# Reshaping a minibinder against a PadR domain

The surface this binder covered had two parts: a helical face lined with tyrosines and small residues, and a neighboring pair of strands whose connecting turn was rich in lysine and arginine. It belongs to the N-terminal domain of a PadR transcription regulator from the TACK group. All structures and outcomes here were computed, and none was checked by experiment.

Target: MMFLEKISREMRERIVKGFLDIAIMAKLREGNPMSGYDVIAFVHEEFGILLSSGTVYSVLYSMERNGLVRGMWTKRKRVYKLTGRGEEIIKAVLNLIEEIQKTVKLLIGSK

Starting binder, 79 residues: PSEEKIQKILEVYRDVIEKNKVKDVDWDEFSKEYEKEAKAVKYKEDYVDFFAILFLKITGKDAEKYLDDVYEGLKKVFQ

In silico complex, binder last:
Amino acid sequence: MMFLEKISREMRERIVKGFLDIAIMAKLREGNPMSGYDVIAFVHEEFGILLSSGTVYSVLYSMERNGLVRGMWTKRKRVYKLTGRGEEIIKAVLNLIEEIQKTVKLLIGSK
Amino acid sequence: PSEEKIQKILEVYRDVIEKNKVKDVDWDEFSKEYEKEAKAVKYKEDYVDFFAILFLKITGKDAEKYLDDVYEGLKKVFQ
């Protein structure tokens, strides 16, 4: 593994961890509740990153405490579904993505 | 959860693996990975899912056929 690839992988993991709650909410908008296993699989498939269980459960529990998701008991699994508040927040974030991109370009593209 | 409960959950996982004669599970590696992460898990049903995560990581295989046994064993721990 080249030194630059190692740095890029570490930065990608940091970014994914920092936006994990947003990524989870965006996926949950598709309508399928997710368990911790499903989150790990989703992140691995989409970003090539294998998150620790501790990271995933900590984020899910924090999101639940903040009212963004609700844990539900199914037969033998606990799955997480987006709340109404979570839906409102992720819609707002997705609507702002273009403005965020414009702002970042202005900040780092300036001489 | 308490350290006592964390160890009881691990015993449930071991009992399921042994009862079903699951081949090629490196128990030392499995239990080491369990110990690293177990404190972050809170709910009984999340511990069922956690078994599946560990099983996939250690064996590369799907744990679905063992999850009912895991759930039943965990009922005793979370009474």

At each step, a script made replacements in the binder's best design so far, the baseline.

## Step 1: D49E+E64K

As a result of D49E+E64K, predicted affinity fell sharply, and no reliable pose emerged. In helix 3, binder D49 had hydrogen-bonded to target S35, Y57 and the backbone of G36 and Y37. In helix 4, binder E64 had formed a salt bridge with target R76. The longer glutamate may have overshot its partners, while the lysine probably repelled the arginine.

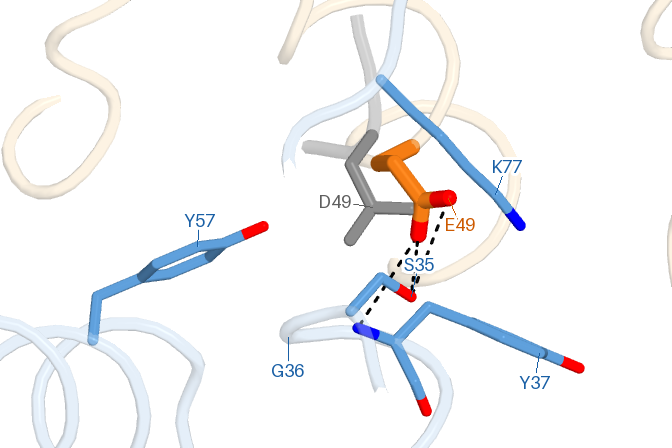
D49E near target S35, G36, Y37, Y57 and K77, with the old side chain gray, the new one orange and the target blue. Here and below, any dashes link polar atoms that lie close in one sampled model; a bond that most other predictions lack is treated as absent in the text.

## Step 2: L67E+Y71F

The predicted outcome for L67E+Y71F was a loss against the baseline. Both original helix 4 residues had rested against target R76. Binder F71 still did, but E67 only grazed R76 and K77. Binder E64 also lost its salt bridge, and D49 its hydrogen bond to target Y57. Extra negative charge apparently did not make up for poorer packing.

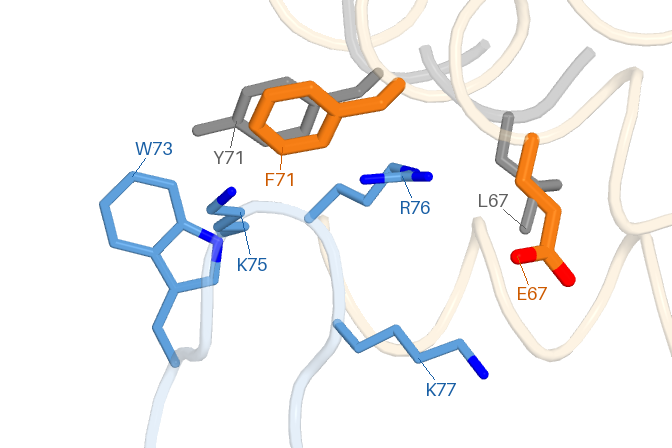
L67E+Y71F beside target W73, K75, R76 and K77.

## Step 3: E37M+D46F+K57L

With E37M+D46F+K57L, modelled binding deteriorated badly, leaving no dependable pose. Binder E37, in helix 2, had hydrogen-bonded to the backbone of target G54. In helix 3, binder D46 had bonded to target Y61 and Y80, and K57 had touched target L50. Hydrophobic side chains could not reproduce those hydrogen bonds, a plausible cause of the drop.

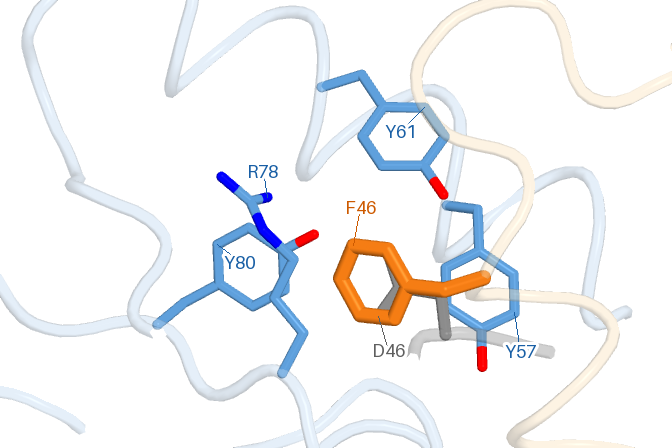
D46F overlaid on the earlier pose, with target Y57, Y61, R78 and Y80.

## Step 4: D49S+I53E

Basically, D49S+I53E pushed predicted binding far downward, and the complex became uncertain. Binder I53, in helix 3, had nestled against target Y37, I40 and Y57, where burying a glutamate would probably be costly. Serine also offered less reach than binder D49.

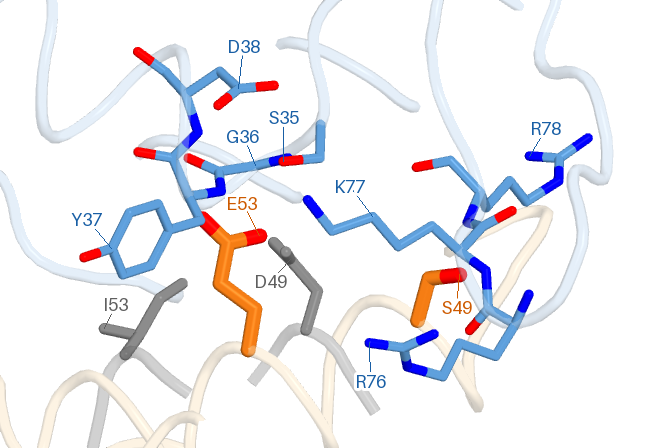
D49S+I53E overlaid on the earlier pose, near target S35, G36, Y37 and K77.

## Step 5: E37D+V41I+A52E

Modeling suggested that, upon E37D+V41I+A52E, the binder gained affinity. Its shorter D37 hydrogen-bonded to the backbone of both target S53 and G54, where glutamate had bonded only to G54. In the loop, binder I41 kept valine's contact with target Y57.

In helix 3, binder E52 lay against target Y37 as alanine had, and added a salt bridge to target K77, which binder D49 now paired with too. The new polar contacts likely helped, though no replacement was tested alone. All three entered the baseline.

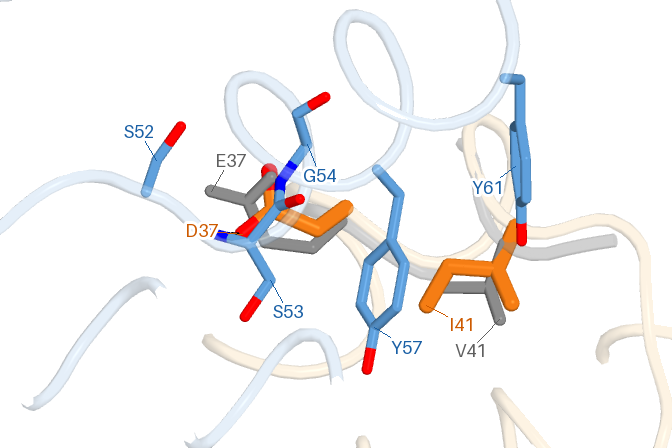
E37D+V41I beside target S52, S53, G54, Y57 and Y61.

## Step 6: S31A+L56K

The S31A+L56K variant was expected to bind more strongly than the baseline, and replaced it. Binder position 31, in helix 2, had no lasting target contact before or after, and K56, in helix 3, only brushed the target Y37 that leucine had leaned on. Elsewhere, binder V48 met target K77, and F50 gained packing and a backbone hydrogen bond with target Y57. Contacts at the replaced positions did not explain the gain.

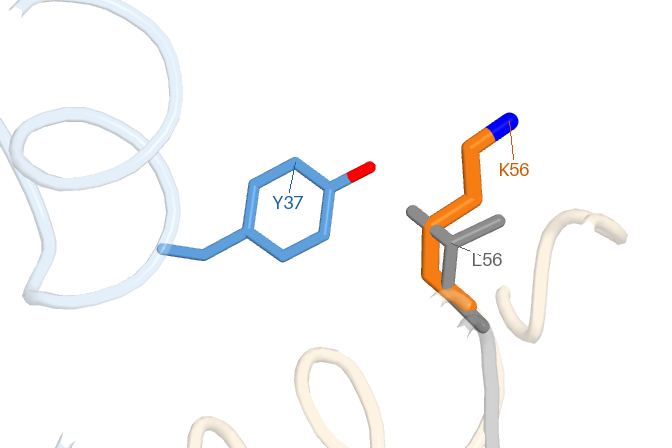
L56K next to target Y37.

## Step 7: Y47F+D49V

As a result of Y47F+D49V, computed affinity increased, and both were carried forward. Binder position 47, in helix 3, stayed off the interface. V49 gave up aspartate's hydrogen bonds and salt bridge but fitted against target S35, G36, Y37 and K77. Binder E64 picked up a salt bridge to K77, while V48's packing there and the backbone bonds from binder D46 and F50 to target Y57 disappeared.

Valine may have filled the site without the cost of stripping water from a charge, although F47 could also have helped through the binder's fold.

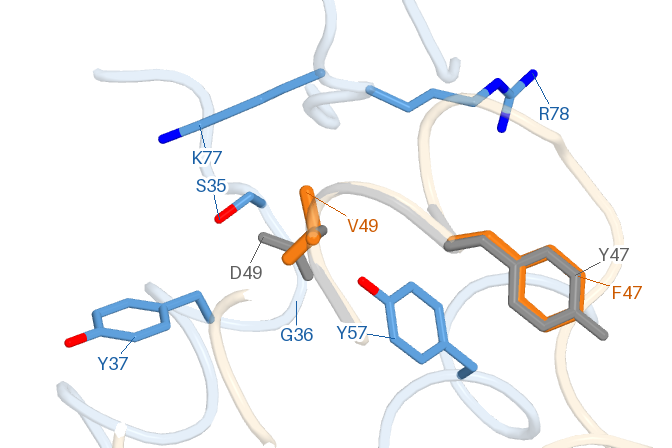
Y47F+D49V near target S35, G36, Y37, Y57 and K77.

## Step 8: D46Y+L67D

For D46Y+L67D, the predicted outcome was a heavy loss, with no trustworthy pose. Binder D46 had sat among target Y57, Y61, R78 and Y80, accepting hydrogen bonds from Y61 and Y80. Tyrosine can hydrogen-bond too, but its hydroxyl probably lay too far out. Aspartate also removed binder L67's nonpolar surface from beside target R76.

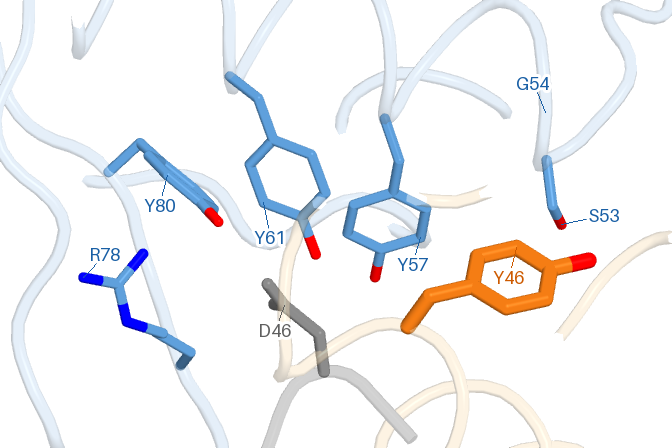
D46Y overlaid on the earlier pose, among target Y57, Y61, R78 and Y80.

## Step 9: D46L+E52Y

Relative to the baseline, D46L+E52Y made modelled binding much worse, and the binder's placement was unresolved. Leucine roughly resembles binder D46 in shape but cannot accept hydrogen bonds from the target's tyrosines. Tyrosine, in turn, lacked the charge that had tied binder E52 to target K77. Either could have mattered.

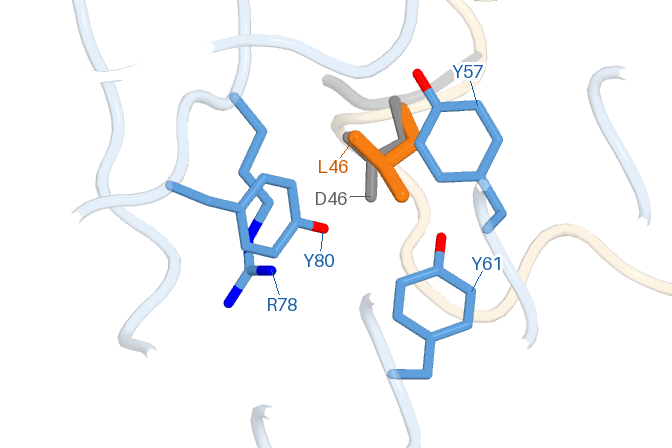
D46L overlaid on the earlier pose, facing target Y57, Y61, R78 and Y80.

## Step 10: A40L+V48K

A40L+V48K drove predicted binding steeply downward, without a convincing pose. Binder A40, in helix 2, had sat against target G54, where a branched leucine may have fitted poorly. Binder V48, in helix 3, had skimmed target R76 and K77, so lysine there risked repulsion.

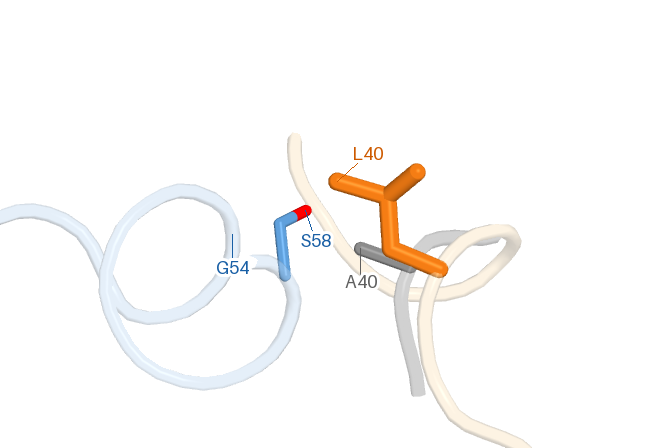
A40L overlaid on the earlier pose, next to target G54 and S58.

## Step 11: D37M+E52L

Modeling suggested that D37M+E52L cost the binder much of its affinity, and no clear pose remained. Methionine could not make binder D37's hydrogen bonds to the backbone of target S53 and G54, nor could leucine keep E52's salt bridge to target K77. Hydrophobic bulk seemed a poor substitute.

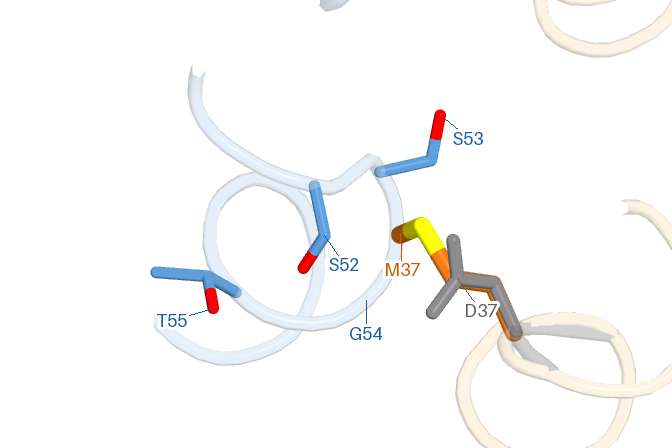
D37M overlaid on the earlier pose, by target S52, S53, G54 and T55.

## Step 12: V49L+F50I+E64L

The V49L+F50I+E64L variant was expected to bind far more weakly than the baseline and could not be placed reliably. Leucine may have crowded binder V49's site by target G36, and isoleucine removed the ring that binder F50 had set against target S53. Replacing binder E64 also ruled out its salt bridges to target R76 and K77.

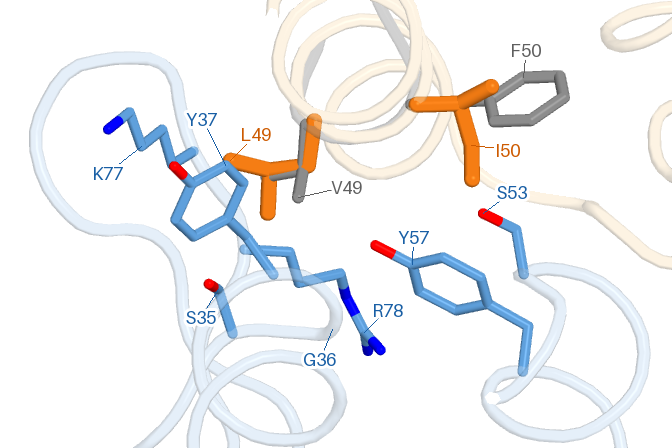
V49L+F50I overlaid on the earlier pose, near target G36, Y37, S53 and Y57.

## Step 13: D46L+D62K

As a result of D46L+D62K, predicted affinity plunged, and the pose was indeterminate. Binder D62, in a loop, had made no persistent target contact. That pointed to the loss of binder D46's bonds with target Y61 and Y80, although the charge reversal could have acted indirectly.

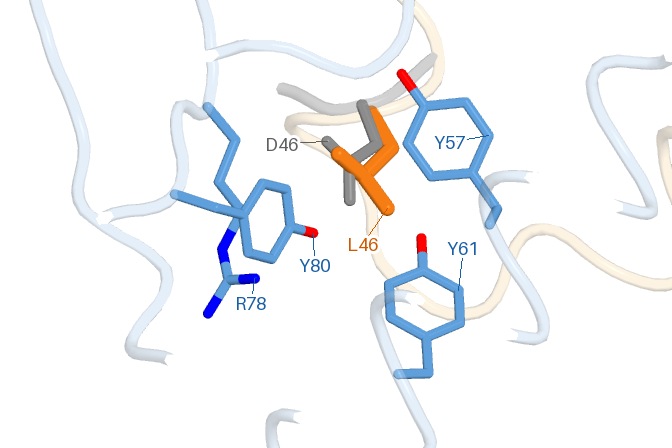
D46L overlaid on the earlier pose, with target Y57, Y61, R78 and Y80.

## Step 14: E45K+F50W+E52V

The computed outcome for E45K+F50W+E52V was a large loss, with no credible pose. Binder E45, in helix 3, had lain against target W73, R76, K77 and R78, a probably hostile setting for lysine. Valine removed binder E52's pairing with target K77, and tryptophan may have been too bulky beside target S53.

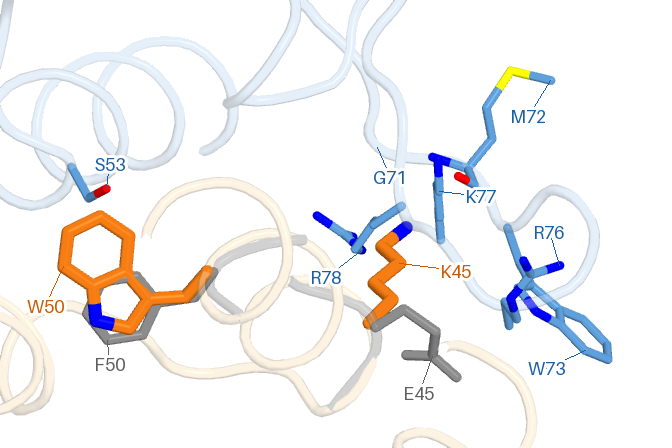
E45K+F50W overlaid on the earlier pose, near target S53, W73, R76, K77 and R78.

## Step 15: D37V+E45G+D68E

With D37V+E45G+D68E, predicted binding deteriorated severely, and the docking was uncertain. Valine lacked binder D37's ability to accept hydrogen bonds from the target backbone. Glycine removed binder E45's packing around target W73 and may have loosened helix 3. D68E, in helix 4, kept the charge that had paired with target R76, so its effect was hard to judge.

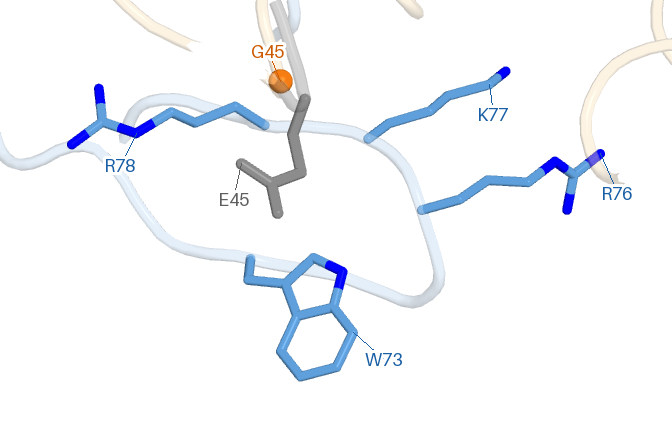
E45G overlaid on the earlier pose, beside target W73, R76, K77 and R78.

## Step 16: A40K+V49D+E52A

Basically, A40K+V49D+E52A nudged nothing into a gain: predicted binding went downward. Binder K40 still touched target G54, so that position could hold a long, flexible side chain. Binder D49 recovered its original hydrogen bonds and A52 stayed against target Y37, but target K77 lost its salt bridges from binder positions 52 and 64. The restored bonds apparently could not offset the other changes.

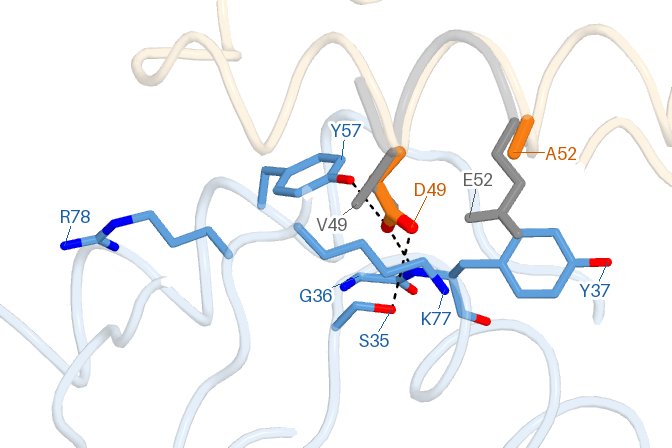
V49D+E52A near target S35, G36, Y37, Y57 and K77.

## Step 17: F50R+D62M+L67Y

Modeling suggested that, upon F50R+D62M+L67Y, the binder lost a great deal of affinity, along with any well-defined pose. Arginine put a charge where binder F50 had met target S53, and tyrosine may have been too large for binder L67's place against target R76. Binder D62 had no regular contact to lose.

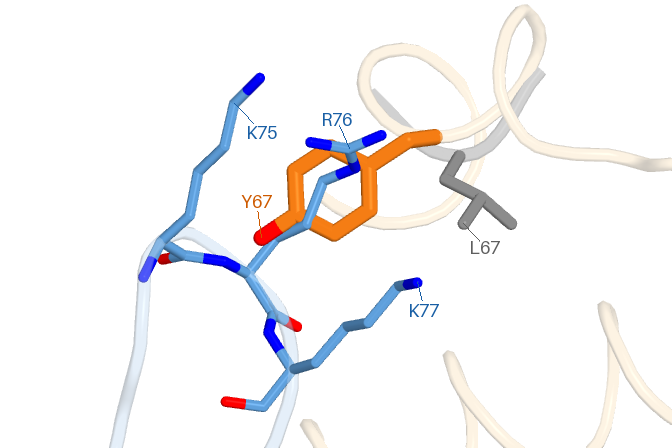
L67Y overlaid on the earlier pose, by target K75, R76 and K77.

## Step 18: V48L+E64D

The V48L+E64D variant was expected to bind much more weakly than the baseline. Binder L48 pressed against target R76, which valine had only skimmed, but D64 lost all of glutamate's stable contacts with R76 and K77. Binder E52's salt bridge vanished too, as did the packing of binder L67 and D68 on R76. Aspartate may have been too short, or leucine may have displaced the target's turn.

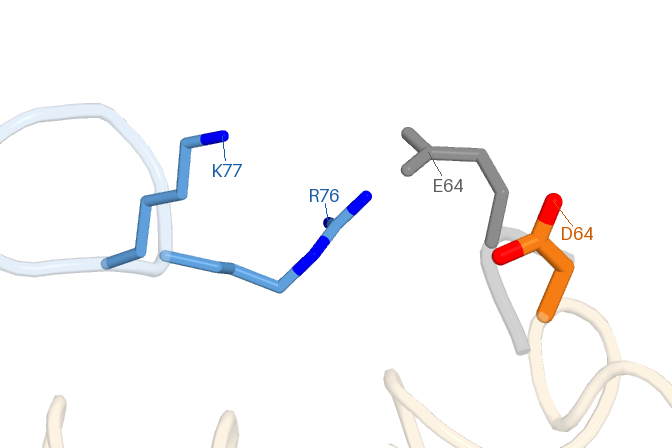
E64D near target R76 and K77.

## What this target wants from a binder

The best design came from step 7, carrying S31A+E37D+V41I+Y47F+D49V+A52E+L56K. It had a confidently modelled interface and far better predicted binding than the start.

Final binder: PSEEKIQKILEVYRDVIEKNKVKDVDWDEFAKEYEKDAKAIKYKEDFVVFFEILFKKITGKDAEKYLDDVYEGLKKVFQ

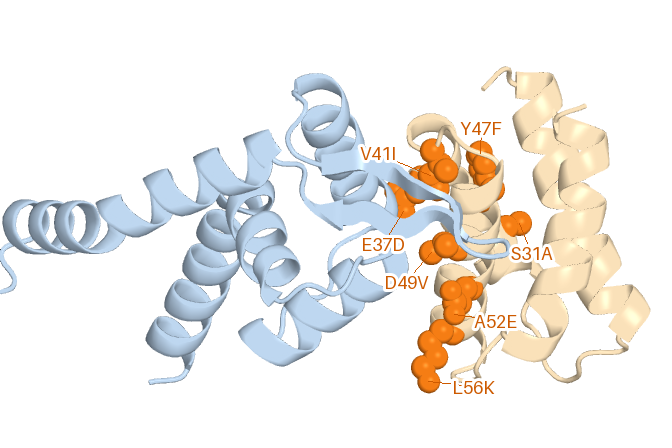
The final complex, with the target pale blue, the binder pale orange and side chains that differ from the start as orange spheres.

Because replacements always came in groups, preferences at single positions are inferences. On the helical face, the predictions favored two short acidic anchors: binder D37 at the backbone of target S53 and G54, and binder D46 at target Y61 and Y80. Every variant with a hydrophobic or aromatic residue at either position fared far worse.

Around those anchors, they favored well-fitted nonpolar side chains: binder A40 at target G54, I41 at target Y57, compact V49 at target G36 and Y37, F50 at target S53, and I53 at target Y37 and I40.

At the target's basic turn, R76 through R78, they favored glutamates at binder positions 45, 52 and 64 and aspartate at 68, with L67 and Y71 packed against R76. The changes to avoid, by these predictions, were lysines facing that turn, a shortened acid at binder position 64, and acids in place of the packing residues I53 and L67.